Designing a minibinder against a bacterial response regulator

How can a small helical protein cover an exposed greasy patch and also suit the polar groups around it? That is the problem posed by this site on a bacterial response regulator, where a helix displays isoleucine, phenylalanine and valine among acidic and neutral polar side chains, with loops close by. All structures and binding effects described here are inferred by computation, and none has been observed in an experiment.

The target sequence is: MTTIKNPTICVVDDDEIYQFVIKSQLESRKLARKILMFSDGELAIDFFKTVVDNADELPDLVLLDLNMPIMDGWEFLDEFIMLKPKLPKKVTIYVVTSSINQTDIDRAKRISEVTDYIVKPINEETLMDMLLKLS

The starting binder, 79 residues long, is: SLADRLSEKVKQMPLGEAYAVVMTLTSLGEDDPGFDAKIQAKRALLDGASEERSLRILGEMMREFVRFFEAELRREAAQ

In silico complex, binder last:
């Protein structure tokens, strides 16, 4: 089905409802080898730094919210861009957020590290499409 | 409990978002006849309900889903 058979999927979002929605969809369909949840960008980026040399522990897919406490999604992206040259594999990032602000959409579309901008809620079809596109 | 906490969070959401979230989640259990019957009974109560009552019903549907989901995870772990 996918070229990445059992991806490690990382959700960076402080919204406990959204975290549960994604977890439920992934677990009900057995779509992930491992699911990582972080409530802010700092926790997520610190994890990436901890496992930077370990392809098996690194996420294959990141679902990134923009509005979070401590370190928001934009600050996460700034840190990720700095880290990216050190990573031993491709890490795919989607922005998944409640914001319909056109400025946010346009900004995200200008960032080459962001694959696409998805407005919540994410439905099963969209999630499956993301997973099928992983390489 | 997770069921109680997420039920309360749903009750505090804008109605449209609460509806979308709850319908997305409960559809994951639609093939289980016992669970689906409980959900459809509650869903019928939404027709004509006020916003406040709708949020309470959606919160209860969230509670039912969380319990269903946790039971499914326990069943799978036992296999």
């Amino acid at each position: 089905m996918t070229t990445i058979k059992n991806p490690t999927i990382c959700v960076v979002d402080d919204d406990e409802i959204y975290q549960f929605v994604i977890k439920s969809q992934l677990e009900s369909r057995k779509l992930a080898r491992k699911i990582l949840m972080f409530s802010d960008g700092e926790l997520a980026i610190d994890f990436f730094k901890t496992v930077v040399d370990n392809a098996d522990e690194l996420p294959d897919l990141v679902l990134l919210d923009l509005n979070m406490p401590i370190m928001d999604g934009w600050e996460f992206l700034d840190e990720f861009i700095m880290l990216k040259p050190k990573l031993p594999k491709k890490v795919t990032i989607y922005v998944v957020t409640s914001s319909i602000n056109q400025t946010d959409i346009d900004r995200a579309k200008r960032i080459s590290e962001v694959t696409d901008y998805i407005v919540k809620p994410i439905n099963e079809e969209t999630l499956m499409d993301m997973l099928l596109k992983l390489s | 409990s997770l069921a109680d906490r997420l039920s309360e969070k749903v009750k505090q959401m804008p109605l449209g978002e609460a509806y979308a979230v709850v319908m997305t989640l409960t559809s994951l259990g639609e093939d289980d006849p016992g669970f689906d019957a409980k959900i459809q009974a509650k869903r019928a109560l939404l027709d004509g309900a006020s916003e406040e009552r709708s949020l309470r019903i959606l919160g209860e549907m969230m509670r039912e889903f969380v319990r269903f989901f946790e039971a499914e995870l326990r069943r799978e772990a036992a296999q």

Binder helix 1 lies against target E16, I17 and F20. Helix 2 runs along the target from I17 to S28, and helix 4 meets its F20, S24 and E27. Every substitution is in the binder. Each trial modifies the working design, the best so far, and is compared with it.

1. What do V21->R and L25->A, both in helix 2, do to the starting design? The variant scores below it. Binder R21 keeps the valine's contact with target I17 and adds a salt bridge to D15. However, binder L25 rests on target F20 and V21, whereas A25 only grazes that valine. Binder L28 and F65 also lose target S24, although other contacts form. The new ion pair apparently cannot make up for the altered packing.

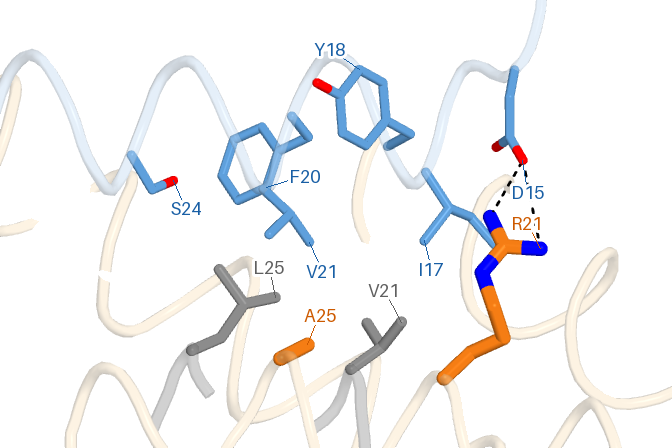
V21->R and L25->A are shown near target D15, I17, F20 and V21, with old side chains gray, new ones orange and target residues blue. In every panel, a dashed line is a polar contact in that particular model; only those that persist from model to model count as bonds in the text.

2. How does the binder fare with L6->E in helix 1 and M13->V in the following loop? It scores far below the working design, and no reliable bound arrangement emerges. Binder L6 normally spans target E16, I17 and F20, while M13 touches I17. A glutamate at 6 would put negative charge against hydrocarbon and beside another acid, a plausible cause, though the shorter residue at 13 may contribute.

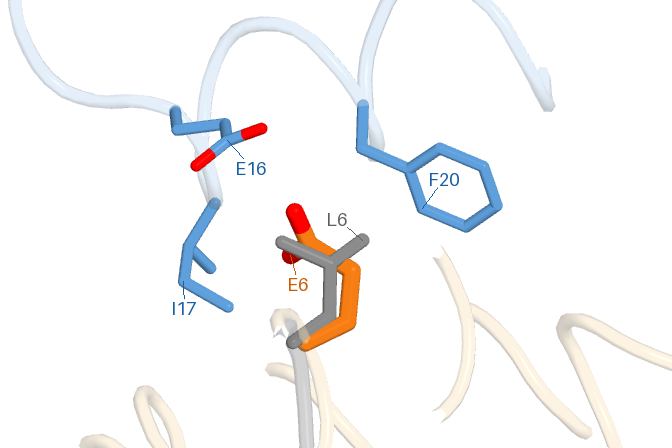
L6->E is shown beside target E16, I17 and F20, with the variant laid onto the earlier design's pose.

3. What follows from L25->A in helix 2 with F69->R in helix 4? Predicted affinity rises, and this variant becomes the working design. Like the phenylalanine, binder R69 lies against target F20 and S24, but it turns a simple contact with E27 into a salt bridge. Arginine plausibly suits this border because its stem can cover a ring while its tip meets an acid. Binder A25 gives up target F20 but keeps V21, binder A20 gains target P121, and binder L28 leaves target S28. Neither substitution is tested alone, so they share the credit.

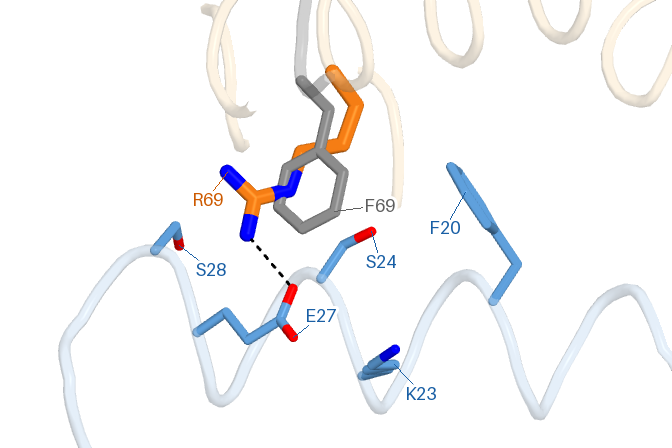
F69->R is shown with target F20, S24 and E27.

4. What is the effect of L6->Q in helix 1 and E17->Q in helix 2? The pair is predicted to be very harmful. Binder Q6 touches target I17 and hydrogen-bonds to its backbone, but lacks the leucine's contacts with E16 and F20. Binder R5 and V21 lose packing too, and position 17 loses its faint contact with target S98. With trial 2, this suggests that a polar group at 6 is a poor exchange for nonpolar coverage.

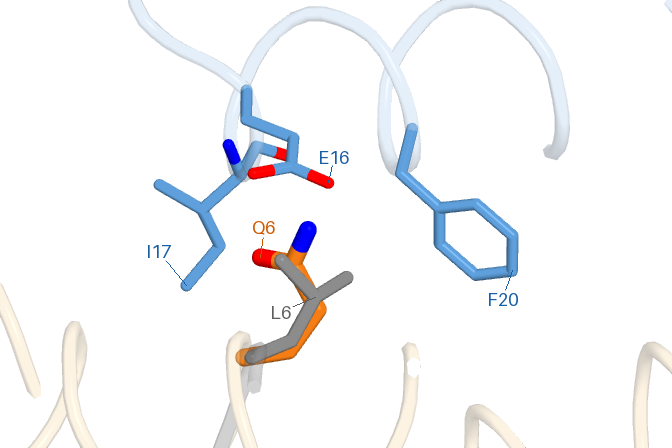
L6->Q is shown with target E16, I17 and F20.

5. What happens with K9->Y in helix 1 and V66->R in helix 4? The variant scores far below the working design and cannot be placed on the target with confidence. In the working design, binder K9 lies along target E16 and I17, and V66 sits against F20. The substitutions remove a positive charge near an acid and introduce one beside a nonpolar ring. Either could be responsible.

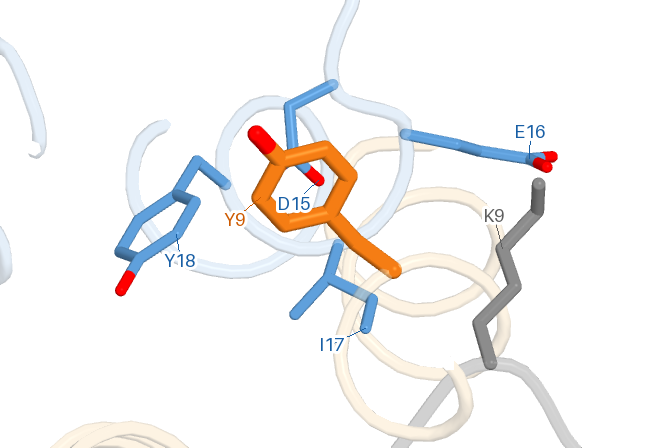
K9->Y is shown near target D15, E16, I17 and Y18, with the variant laid onto the earlier design's pose.

6. How do A20->H in helix 2 and F65->D in helix 4 affect the design? Predicted affinity falls sharply. Binder H20 still meets target P121, as the alanine does. Binder F65 covers target F20 and S24, but D65 hardly reaches F20. Although binder M62 gains that ring, binder V21, A25 and R69 each lose a contact. Replacing an aromatic face with a short acid probably weakens the nonpolar core of the interface, though the histidine is not cleared.

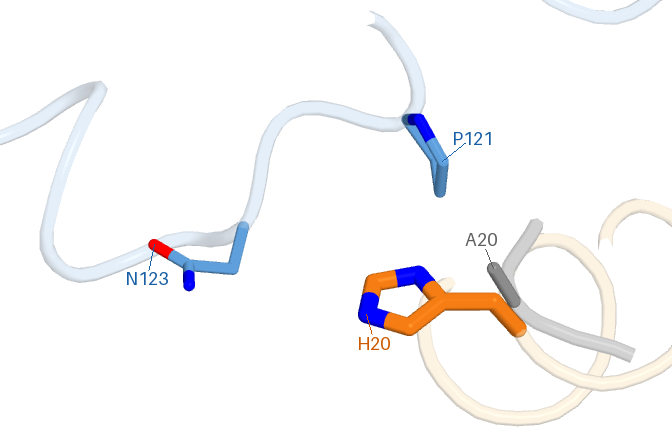
A20->H is shown beside target P121 and N123.

7. What comes of E17->V in helix 2 with V66->H in helix 4? Together they are predicted to impair binding severely, leaving no dependable model of the complex. Binder E17 has only a glancing contact with target S98, while V66 rests on F20. As in trial 5, a larger, more polar residue at 66 may fit poorly there, but both trials carry a second substitution.

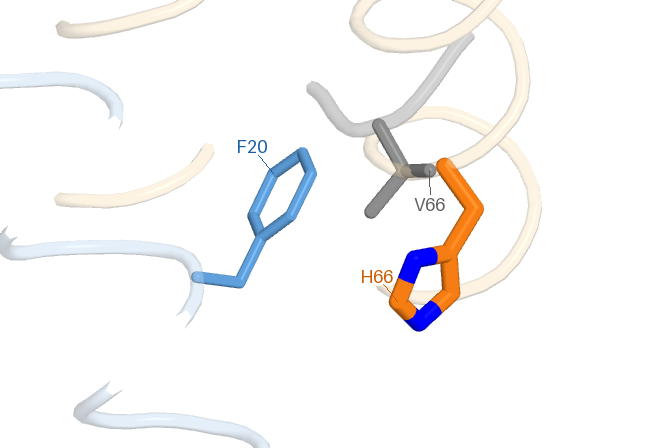
V66->H is shown beside target F20, with the variant laid onto the earlier design's pose.

8. Where do V10->I in helix 1 and L28->A in helix 2 leave the design? The variant scores far below the working design. Binder I10 firms up a marginal contact with target I17, and binder L2 gains E16, while binder V21 loses I17. Binder L28 lies across target S24 and Q25, but A28 merely brushes S28 and R29. Lost coverage here is a likely cost, since even polar residues offer carbon surfaces for a leucine to rest on.

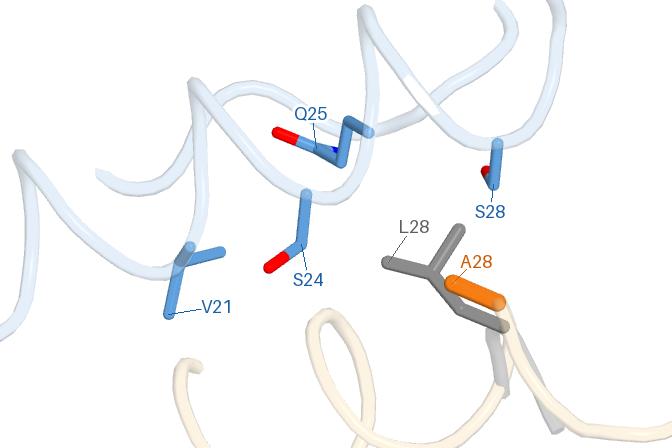
L28->A is shown with target V21, S24, Q25 and S28.

9. What if V10->I is paired with L6->F, also in helix 1? The pair is predicted to be harmless, with no clear gain, and is not kept. Binder F6 retains the leucine's contacts with target E16, I17 and F20, and I10 meets I17. Nearby, some packing gives way as polar contacts form, including a salt bridge from binder K9 to target E16. Position 6 seems to accept another large hydrophobe, and the tolerance of I10 points to L28->A as the likelier problem in trial 8.

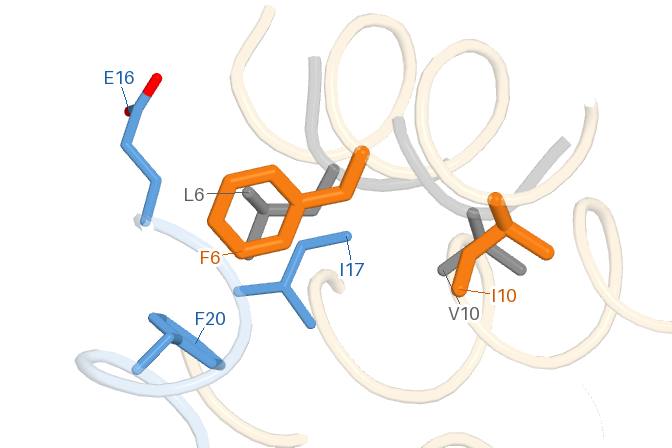
L6->F and V10->I are shown with target E16, I17 and F20.

10. What results from K9->E in helix 1 and R69->I in helix 4? Predicted affinity falls steeply. Binder E9 still touches target I17 but brings its negative charge close to D15 and E16. Binder I69 keeps target F20 and S24 and forfeits the salt bridge to E27. Both ends of the site probably suffer, one from repulsion and the other from lost attraction.

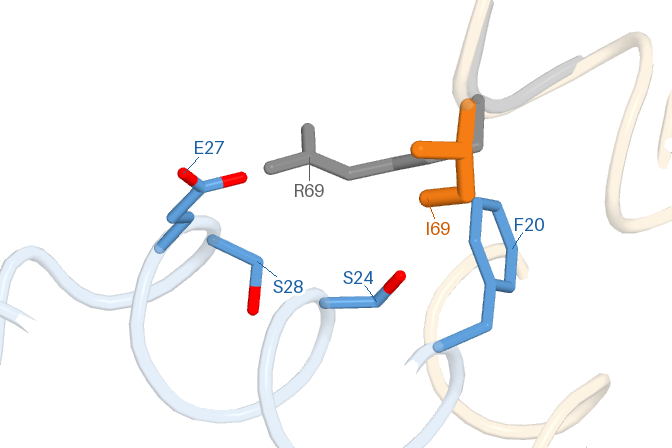
R69->I is shown with target F20, S24, E27 and S28.

11. How do K9->T in helix 1 and V66->L in helix 4 compare with the working design? They score far below it. Binder T9 keeps target I17 but no longer reaches E16. Binder L66 still touches target F20, yet binder L2 loses that ring and R69 loses target S24. The missing lysine may matter, or the extra bulk at 66 may unsettle its neighbours. Staying nonpolar at 66 does not rescue this pair.

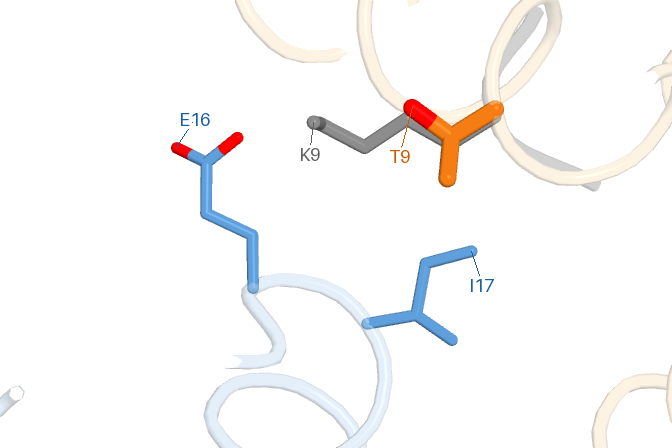
K9->T is shown with target E16 and I17.

12. What about D47->K in a loop and G59->A in helix 4? The variant scores about level with the working design, which stays in place. Neither position has a steady target contact before or after, although binder V21 picks up target V21. Added positive charge away from the interface seems to offer little, at least in this pairing.

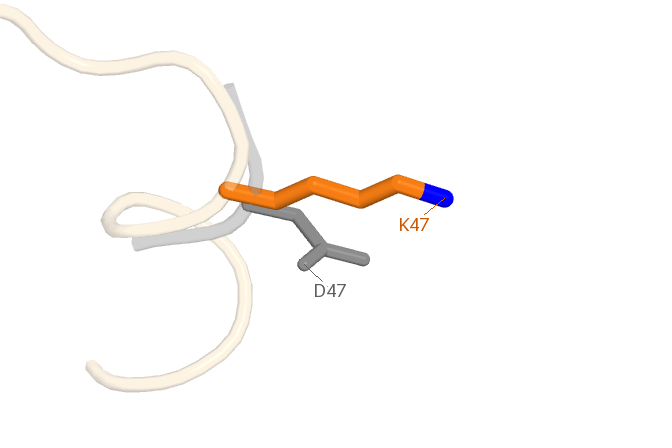
D47->K is shown, with no target residue close enough to be drawn.

13. What is the outcome of R5->K in helix 1 and R69->M in helix 4? They are predicted to impair binding. Binder K5 preserves the salt bridge to target E16 but not the arginine's packing against it, and binder K9 adds its own bridge to that acid. Binder M69 covers target F20 and S24 without pairing with E27. As in trial 10, nonpolar contact alone appears not to replace what arginine supplies at 69.

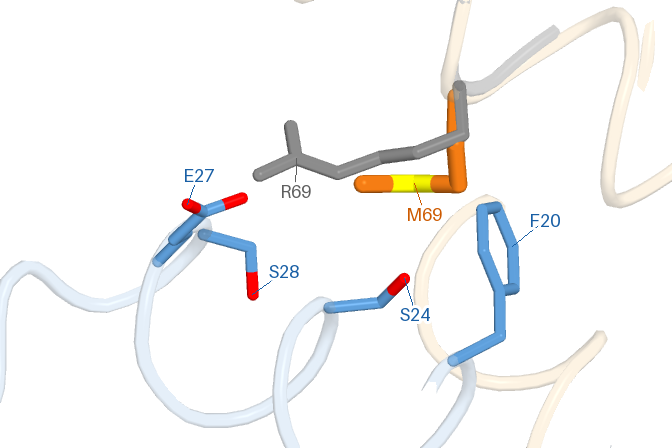
R69->M is shown with target F20, S24, E27 and S28.

14. How does helix 2 respond to V21->Y and L28->T? Predicted affinity falls. Binder Y21 keeps target I17, adds Y18 and P121, and hydrogen-bonds to D15. Binder T28 holds target Q25 but loses S24. The shorter residue at 28 may outweigh those gains, in line with trial 8, or the tyrosine may fit less well than its contacts suggest.

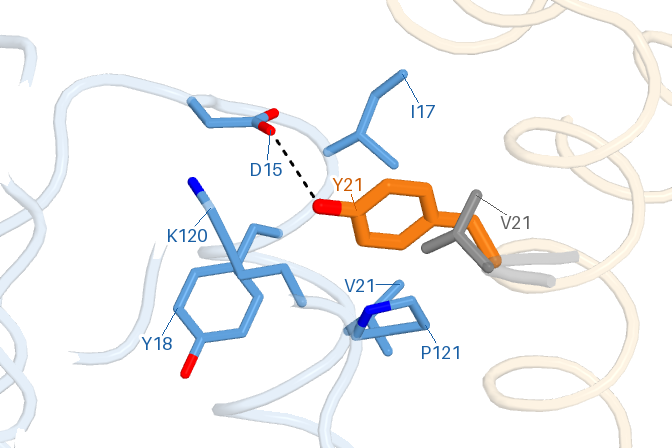
V21->Y is shown with target D15, I17, Y18 and P121.

15. What do K9->M in helix 1 and A20->F in helix 2 bring? The variant scores far below the working design. Binder M9 keeps the lysine's contacts with target E16 and I17, F20 of the binder keeps target P121, and binder V21 also gains that proline. The contacts do not explain the drop. Lost charge at 9 or excess bulk at 20 would each agree with earlier trials.

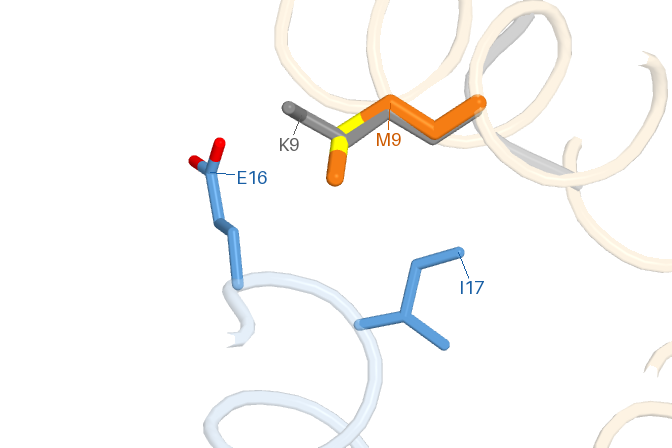
K9->M is shown with target E16 and I17.

16. What happens with M13->R in the loop after helix 1 and T24->V in helix 2? The pair is predicted to improve binding and becomes the working design. Binder R13 maintains the methionine's contact with target I17 and adds a salt bridge to D15. Binder V24 meets target P121 as the threonine does, with a methyl in place of the hydroxyl. Charge pairing and a better nonpolar match to proline are both plausible benefits, and this trial cannot separate them.

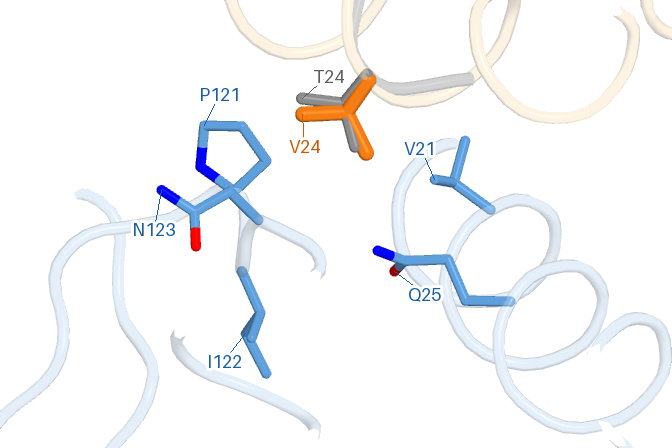
T24->V is shown with target V21, Q25, P121, I122 and N123.

17. What follows from V21->M in helix 2 and R69->S in helix 4? The pair is predicted to be harmful. Binder V21 now touches target I17 and Y18, and methionine extends this to target V21 and P121. Binder S69 retains target F20 but loses S24 and the salt bridge to E27. That loss probably counts for more than the added packing, though no larger residue at 21 has appeared in an improved design either.

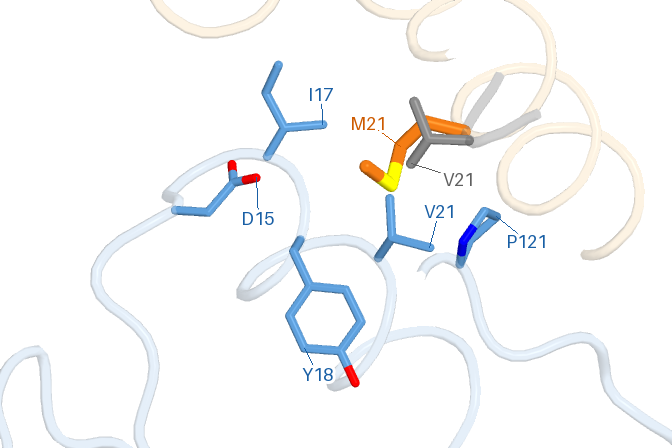
V21->M is shown with target D15, I17, Y18, V21 and P121.

18. How does the design fare with R13->I in the loop and V24->I in helix 2? Predicted affinity is essentially unchanged, and the working design stands. Binder I13 gives up the salt bridge to target D15 and only skims I17. Binder I24 extends beyond target P121 to Q25 and N123, and binder V21 gains target V21. The gains may offset the loss, or the D15 bridge may be worth little.

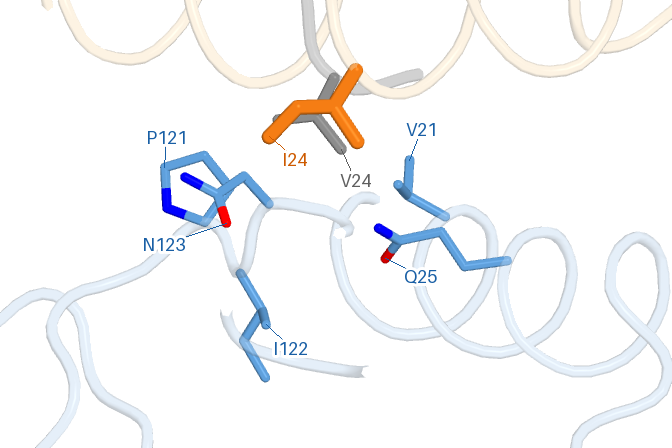
V24->I is shown with target V21, Q25, P121, I122 and N123.

The best design overall comes from trial 16 and carries M13->R, T24->V, L25->A and F69->R. It scores far above the starting design, and its interface is predicted with confidence.

Its sequence is: SLADRLSEKVKQRPLGEAYAVVMVATSLGEDDPGFDAKIQAKRALLDGASEERSLRILGEMMREFVRFREAELRREAAQ

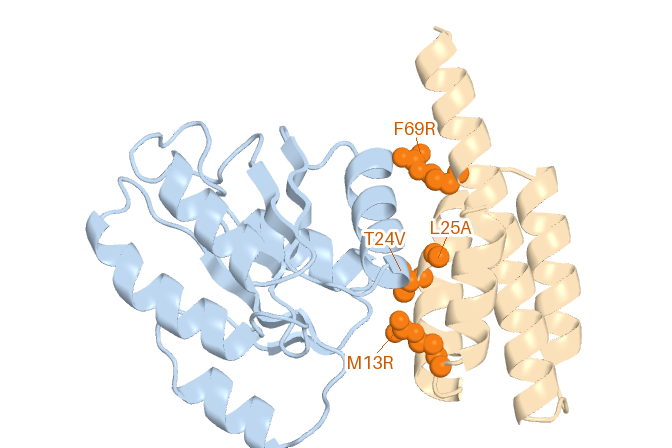
The whole final complex is shown with the target pale blue, the binder pale orange and the side chains that differ from the start as orange spheres.

What, then, does this target want? Because the substitutions come in pairs, the preference at any one position is an inference. The predictions favor a nonpolar center over target I17 and F20, with leucine or phenylalanine at binder position 6, phenylalanine at 65 and valine at 66, supported by L2, V10 and V21. Along helix 2, they favor alanine at 20 and valine or perhaps isoleucine at 24 against target P121. Alanine suffices at binder 25, while binder 28 appears to need leucine's reach across target S24 and Q25.

At the acidic edges, the predictions favor long, positively charged side chains that can also pack: binder R69 for target E27, R5 and K9 for E16, and, less certainly, R13 for D15. They disfavor polar residues at binder 6 and 65, bulkier ones at 20 and 66, shorter ones at 28, and loss of the positive charge at 9 or 69. Extra contacts from a larger residue at 21 bring no predicted gain in the pairs tried. The favored binder keeps the greasy patch covered and puts its positive charges where they can reach the surrounding acids.